# Redesigning a helical minibinder against a tRNA adenosine deaminase

The target is a tRNA adenosine deaminase from Corynebacterium; the chain shown may be one domain of it.

Target sequence: MQTHARRPAKIRNMSNTDSFDTIAVVATSTEHGWALRELPDDATDSLESLVDHLRSERAEGAVLGLVCIEDSWCAIVRPVPGGVGILMSDATAAIDDYLATDMLDELDVDTPTEEEADEADENDTPWPEGEFDMLEDLGVSEQLLTVVFDDPEYYPAEQLICVAEELGFDEELSDLLDANLPDDEDDDD

The binder is a minibinder of 63 residues.

Starting binder sequence: VKYDYTPEELQRELEEYGGAEVYLELEAIVKRYGWEGLTPEQREAYEKLDELYEALRARRAAR

Backbone model:
Amino acid sequence: MQTHARRPAKIRNMSNTDSFDTIAVVATSTEHGWALRELPDDATDSLESLVDHLRSERAEGAVLGLVCIEDSWCAIVRPVPGGVGILMSDATAAIDDYLATDMLDELDVDTPTEEEADEADENDTPWPEGEFDMLEDLGVSEQLLTVVFDDPEYYPAEQLICVAEELGFDEELSDLLDANLPDDEDDDD
Amino acid sequence: VKYDYTPEELQRELEEYGGAEVYLELEAIVKRYGWEGLTPEQREAYEKLDELYEALRARRAAR
């Protein structure tokens, strides 16, 4: 049975979002579910800045940083005792992105070369990197993160929404991401 | 656990079984209705996709 590769109804306008669509969101686990808040622009200046913002949350449960860098790449960042869990959608971003470089340094992973990145792009081969089991205790299996991040048809925002759906805050995340898109009103009549 | 897929075989099998889109749809059915919510053909596809993604994970970890 042949399936369609794409579901346009979930994401309204993913193209042409280069300049001002970088967003960082903190999700905190509470007794009543998850609370989401957009982080200030400086949270994506470095991994240190991002983690400082996440650790400043006074949550009883898990705290997750969800970062979407335009339509280029995304990451999930989770402070834990003694460290930071990281999963990024595209390690080749570290070639020209300081935040991605910080993440690979934290993971102790070498940055792909430009030649390796060109070959992966030519073969439509995703290059996720990090800890695919970082959300196991929250009910998001290593297998599910593998499935989501190894699919070349997903945009970065869609990957974050898939994870949010498993955690139960996909509607809230989608609302924040939609507010960050350029939108000429009443496009859908 | 050892796997014996080549990279080309793994990609071809994933495409044949519908990849992530199909896997996530089948997982949603199982989550809502249980294993018995899948038809026998869907169960075969789900088990195969689960095996393929496990093999992908193992290959990535060995890299």

Every structure and every binding effect described here is computed, not measured in a lab.

The site on the target is built mainly from helices. One stretch runs from E142 through Q143, L144, T146, V147 and V148 to D150, with C162 and E166 on a neighbouring helix. Loop residues D124, T125, E129, F132, D151 and Y154 complete it. It is a mixed surface, with a nonpolar patch around V147 and many acidic side chains near it. The starting binder meets it mostly with helices 2 and 3. From helix 2, A20, Y23 and L24 lie against V147, while K31 forms a salt bridge with E166. From helix 3, D50 hydrogen-bonds to Q143, Y53 touches V147, L56 touches D150, and R57 and R60 pair with E142 and D150.

Each mutant below is made from the template, meaning the best design so far, and is compared with it.

1. How does R57I change affinity for the target? Prediction: it probably raises it. Position 57 is on the binder's helix 3. In the starting design, R57 forms a salt bridge with the target's E142, hydrogen-bonds to Q143 and rests on T146. I57 gives up the polar bonds but keeps contact with all three residues. The pose shifts as well: the binder's R60 picks up a salt bridge with E142, Y23 gains a hydrogen bond to Q143, and L56 reaches T146. A likely reason for the modelled gain is that R60 takes over the pairing with E142, leaving position 57 free to offer a nonpolar surface. R57I is carried forward as the new template.

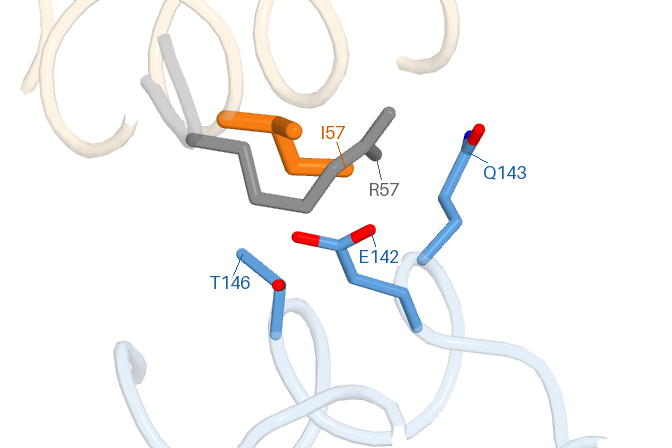
R57I on the binder, with the old side chain in gray, the new one in orange, and target residues E142, Q143 and T146 in blue. Each close-up shows one of several predicted models, with close polar atoms joined by dashes; the description keeps to bonds found in a majority of the models.

2. Judge the Y23D variant: does binding to the target drop? Prediction: yes, it drops sharply. Y23 is on helix 2, where its ring lies against the target's V147 and its side chain hydrogen-bonds to Q143. With D23 the model finds no placement it trusts, so no new contacts can be read. The substitution replaces a large aromatic side chain with a small, negatively charged one, which is probably a poor partner for a valine. The template is unchanged.

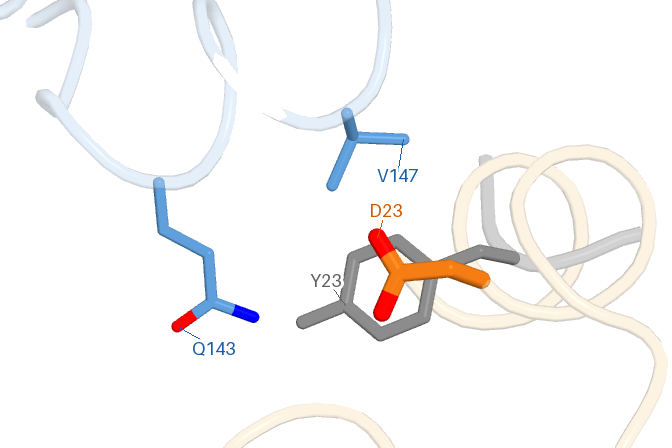
Y23D on the binder, shown with target residues Q143 and V147.

3. Is the effect of E27M on affinity positive, negative, or null? Prediction: negative, and strongly so. E27 is also on helix 2, but it only grazes the target's L144. Swapping a charged side chain for a nonpolar one beside a leucine might look harmless, yet the mutant has no reliable predicted pose. So slight a contact doesn't explain so large a loss, and the cause stays open. The template keeps E27.

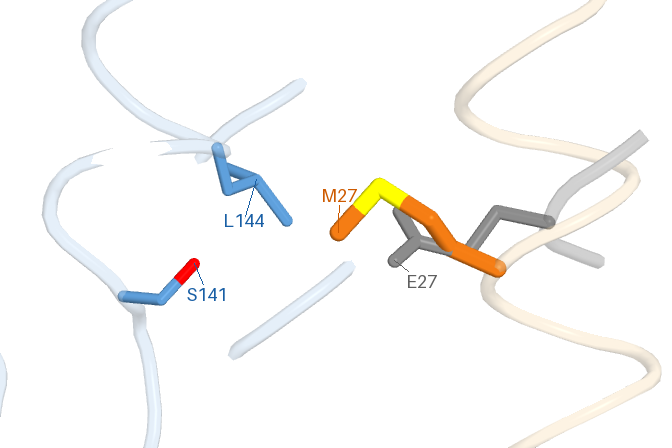
E27M on the binder, shown with target residues S141 and L144.

4. What is the net effect on binding when the template is altered to give the L56R variant? Prediction: a net loss in binding. L56, on helix 3, touches the target's T146 and D150. R56 stays against D150 and adds a salt bridge to it, but contact with T146 disappears. Elsewhere, the backbone of the binder's D50 gains a hydrogen bond to Q143. On paper that is a gain in polar bonds, yet the mutant is expected to bind worse. Perhaps the new charge pair doesn't make up for the lost nonpolar side chain. L56 stays in the template.

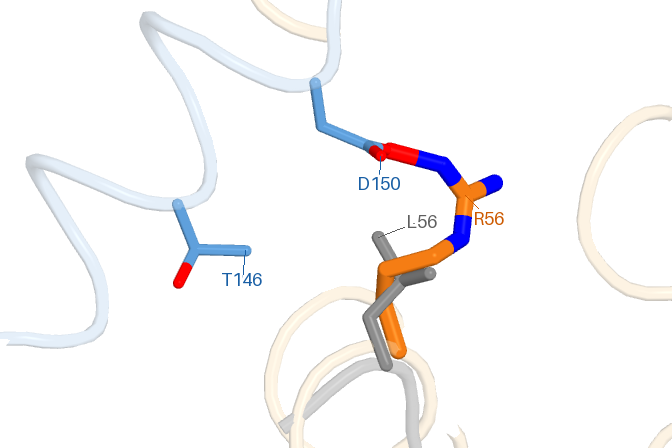
L56R on the binder, shown with target residues T146 and D150.

5. Is the A20I + E54A variant going to bind the target worse? Prediction: yes, much worse. A20, on helix 2, sits against the target's V147, D151 and Y154, and its backbone hydrogen-bonds to D151. E54, on helix 3, only brushes Q143. With both substitutions in place, the predicted pose is no longer dependable. Isoleucine is much bulkier than alanine, so crowding at position 20 is a plausible cause, but the pair can't show which change does the harm. Neither is kept.

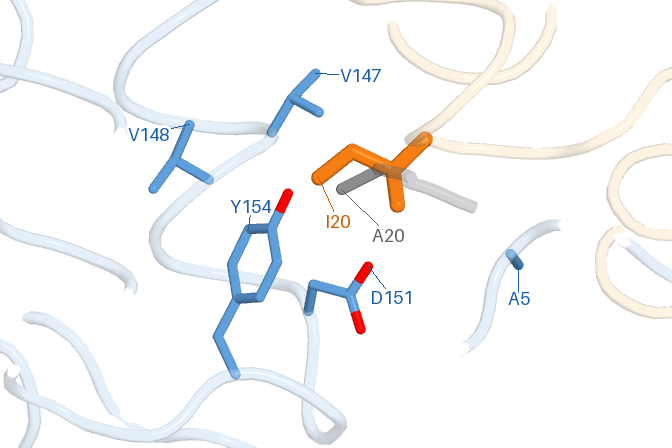
A20I on the binder, shown with target residues A5, V147, V148, D151 and Y154.

6. How does L56R + I57Y change affinity for the target? Prediction: it probably lowers it by a wide margin. These neighbours on helix 3 cover adjoining ground: L56 meets the target's T146 and D150, while I57 meets E142, Q143 and T146. The double mutant leaves the model without a trustworthy pose. L56R is already predicted to weaken binding by itself, and adding Y57 shows no sign of rescuing it. Whether tyrosine alone would suit position 57 remains unknown. The template stays as it was.

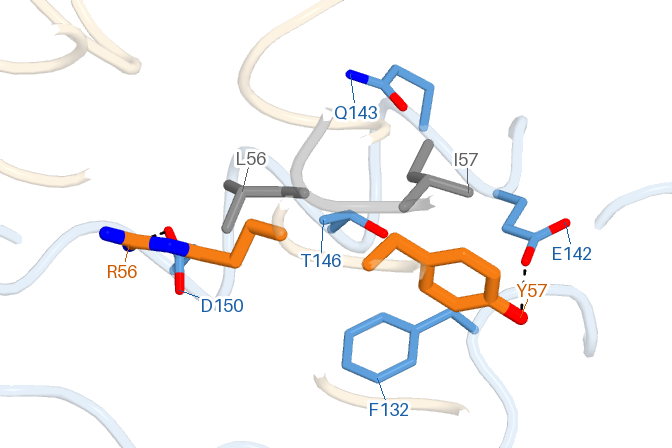
L56R and I57Y on the binder, shown with target residues F132, E142, Q143, T146 and D150.

7. Judge the Q11W + L24W variant: does binding to the target drop? Prediction: yes, it drops a long way. Q11, on helix 1, makes only slight contact with the target's D150 and P152. L24, on helix 2, lies against V147. Once both are tryptophan, no confident arrangement emerges. Tryptophan is far larger than either original side chain, so a lack of room is a fair guess, though the blame can't be divided between the two positions. Q11 and L24 remain.

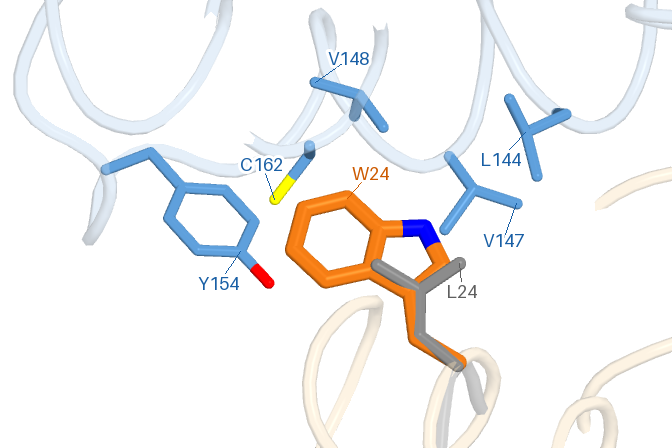
L24W on the binder, laid onto the earlier design's pose, shown with target residues L144, V147, V148, Y154 and C162.

8. Is the effect of I57N on affinity positive, negative, or null? Prediction: negative, by a large amount. I57 on helix 3 rests against the target's E142, Q143 and T146. Asparagine could in principle hydrogen-bond with such neighbours, but the model doesn't settle on a pose that would show it. The substitution trades a nonpolar side chain for a smaller polar one, and the lost nonpolar surface is the likeliest reason for the decline. The template keeps I57.

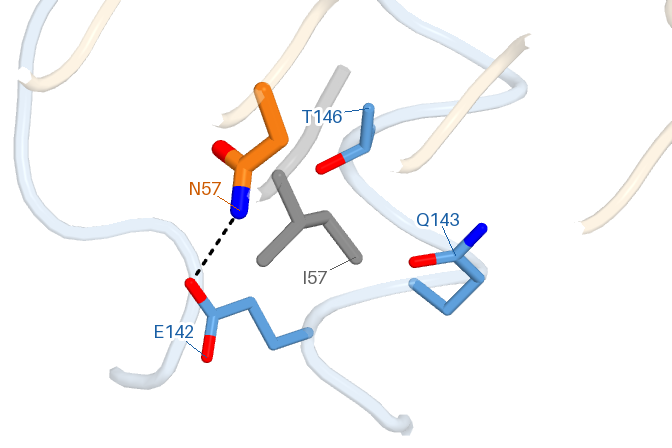
I57N on the binder, shown with target residues E142, Q143 and T146.

9. What is the net effect on binding when the template is altered to give the E54D variant? Prediction: no net effect. E54 on helix 3 just grazes the target's Q143, whereas D54 forms a hydrogen bond to it. The binder's E21 also comes to rest against the target's R6. Neither new contact brings a modelled improvement. Since the substitution keeps the negative charge and only shortens the side chain, a small effect is unsurprising. It isn't carried forward, so E54 stays.

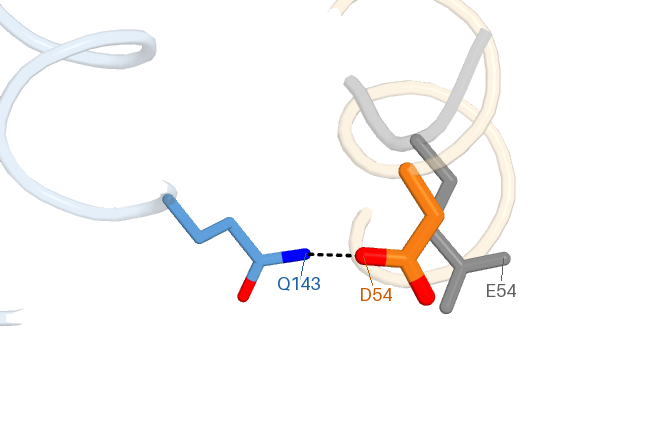
E54D on the binder, shown with target residue Q143.

10. Is the D50N variant going to bind the target worse? Prediction: no, far better. D50 on helix 3 hydrogen-bonds to the target's Q143, and N50 does the same, so the direct contact hardly changes. Away from the substitution, the binder's E21 now touches R6 and hydrogen-bonds to its backbone. What position 50 itself loses is a negative charge. Near a target surface this rich in acidic residues, that probably eases repulsion, although the contacts alone don't account for so large a gain. D50N joins R57I in the new template.

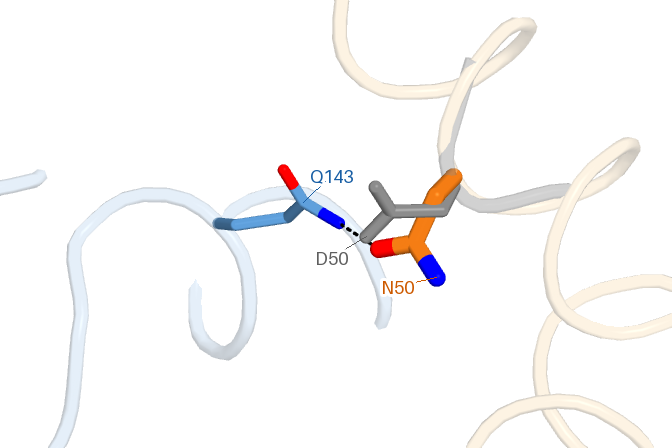
D50N on the binder, shown with target residue Q143.

11. How does E21R + E54R change affinity for the target? Prediction: it probably raises it. E21, on helix 2, has a salt bridge and a hydrogen bond with the target's R6; R21 loses both and only skims Y154. At position 54 on helix 3, arginine brushes Q143 much as glutamate did. Meanwhile, the side chain of the binder's Q11 gains hydrogen bonds to the backbone of N123 and D124. Both substitutions turn a negative charge positive, which may suit an acidic target, but their shares can't be separated. The pair enters the template.

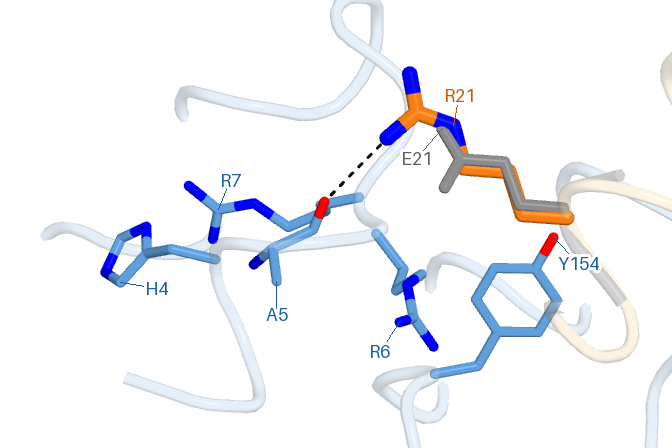
E21R on the binder, shown with target residues H4, A5, R6, R7 and Y154.

12. Judge the G18E + L24I variant: does binding to the target drop? Prediction: yes, it drops heavily. G18 is in the loop before helix 2 and has no steady contact with the target, before or after. On helix 2, I24 still touches V147, as L24 did. The losses appear elsewhere: Q11 no longer bonds to the backbone of N123 and D124, and R63 loses its salt bridge with the target's E129. One possible reason is the extra negative charge facing an acidic target, but the pair leaves each substitution's role unsettled. Both are dropped.

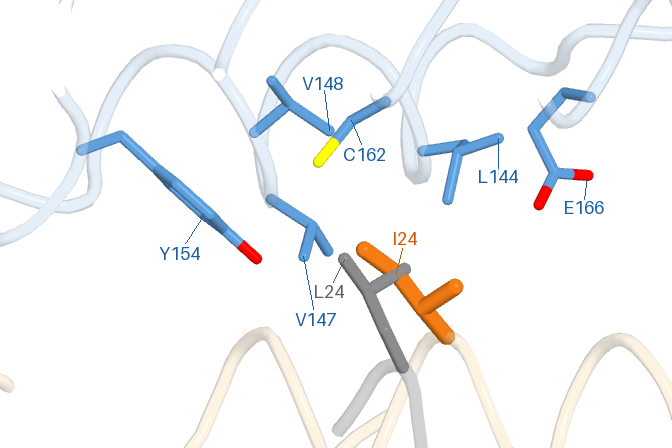
L24I on the binder, shown with target residues L144, V147, V148, Y154, C162 and E166.

13. Is the effect of E16K on affinity positive, negative, or null? Prediction: null. Position 16 is on helix 1, and neither glutamate nor lysine has a steady contact with the target there. The one recorded change is the loss of the salt bridge between the binder's R63 and the target's E129. Reversing a charge this far from the interface probably has little to act on. The template keeps E16.

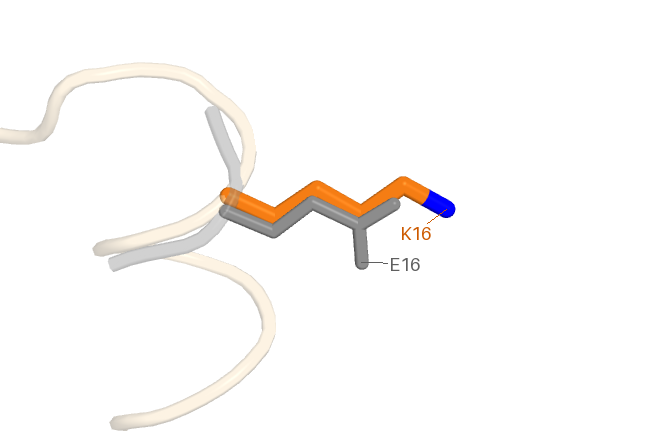
E16K on the binder, with no target residue close enough to be drawn.

14. What is the net effect on binding when the template is altered to give the A20I + R54E variant? Prediction: a large net loss in binding. A20 again starts against the target's V147, D151 and Y154, with its backbone bonded to D151, while R54 only brushes Q143. The mutant yields no pose worth reading. Glutamate at position 54 was present in earlier templates, so the bulkier side chain at position 20 is the stronger suspect, but A20I is never seen alone. The template is unchanged.

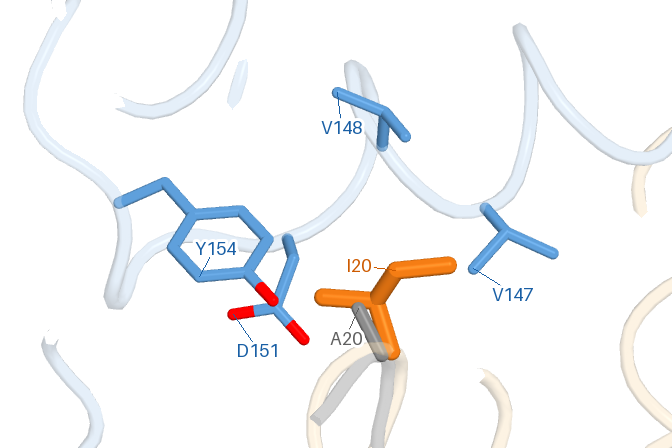
A20I on the binder, laid onto the earlier design's pose, shown with target residues V147, V148, D151 and Y154.

15. Is the G19L variant going to bind the target worse? Prediction: yes, much worse. G19 is in the loop leading into helix 2, and it has only a light contact with the target's D151. With leucine there, the model can no longer place the binder with confidence. Glycine has no side chain to speak of and leucine has a bulky one, so the likely problem is space, either against the target or within the loop itself. G19 stays.

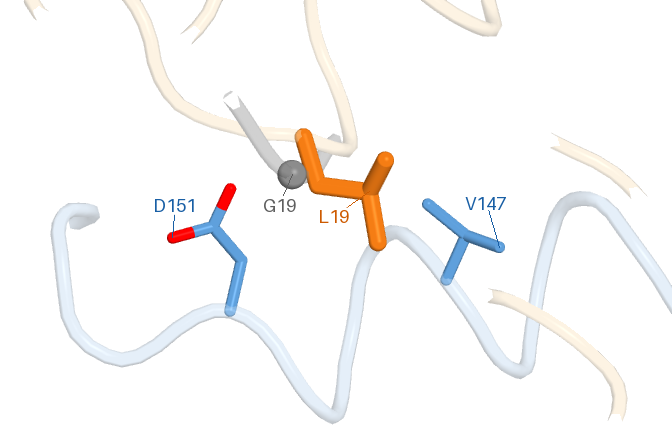
G19L on the binder, shown with target residues V147 and D151.

The best design overall is the template that came out of the E21R + E54R mutant. It differs from the start by E21R, D50N, E54R and R57I, and is predicted to bind far better than the starting design.

Final binder sequence: VKYDYTPEELQRELEEYGGARVYLELEAIVKRYGWEGLTPEQREAYEKLNELYRALIARRAAR

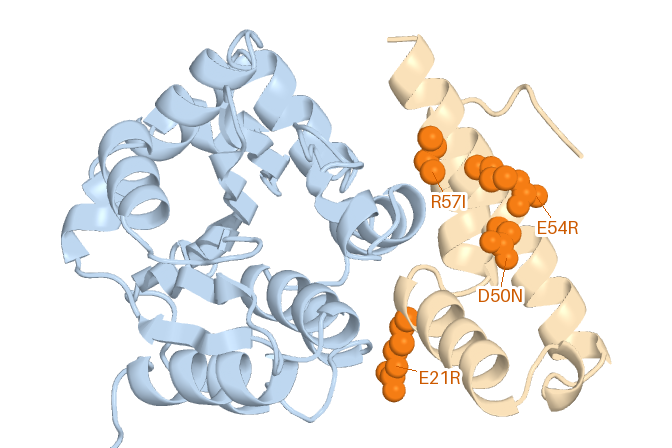
The whole complex, with the target in pale blue, the binder in pale orange, and the side chains that differ from the start as orange spheres.

What does this target want from a binder? The predictions favor a nonpolar and aromatic core on helices 2 and 3, framed by neutral or positively charged side chains.

Around V147, they favor tyrosine at 23, which also bonds to Q143, and leucine at 24. Aspartate at 23 is strongly disfavored. Tryptophan and isoleucine at 24 appear only in losing pairs, so the case against them is suggestive. Y53 also touches V147 but was never varied.

Along E142, Q143, T146 and D150, they favor nonpolar side chains at 56 and 57. Leucine is preferred to arginine at 56, and isoleucine to arginine or asparagine at 57. At 50, a neutral side chain that can still bond to Q143 does much better than an acidic one.

Near D151, small residues look safest. Leucine at 19 is strongly disfavored, and isoleucine at 20 fails in both pairs that contain it.

At the rim, positive charge matches the target's acids: K31 pairs with E166, R60 with E142 and R63 with E129. None of these three was varied, and R63's bridge can vanish without a predicted cost, as E16K shows. Arginine at 21 and 54 helps as a pair.

The things to avoid, then, are acidic or polar side chains in the nonpolar core, and added bulk where helix 2 begins. E27 is best left alone too, though the contacts don't say why.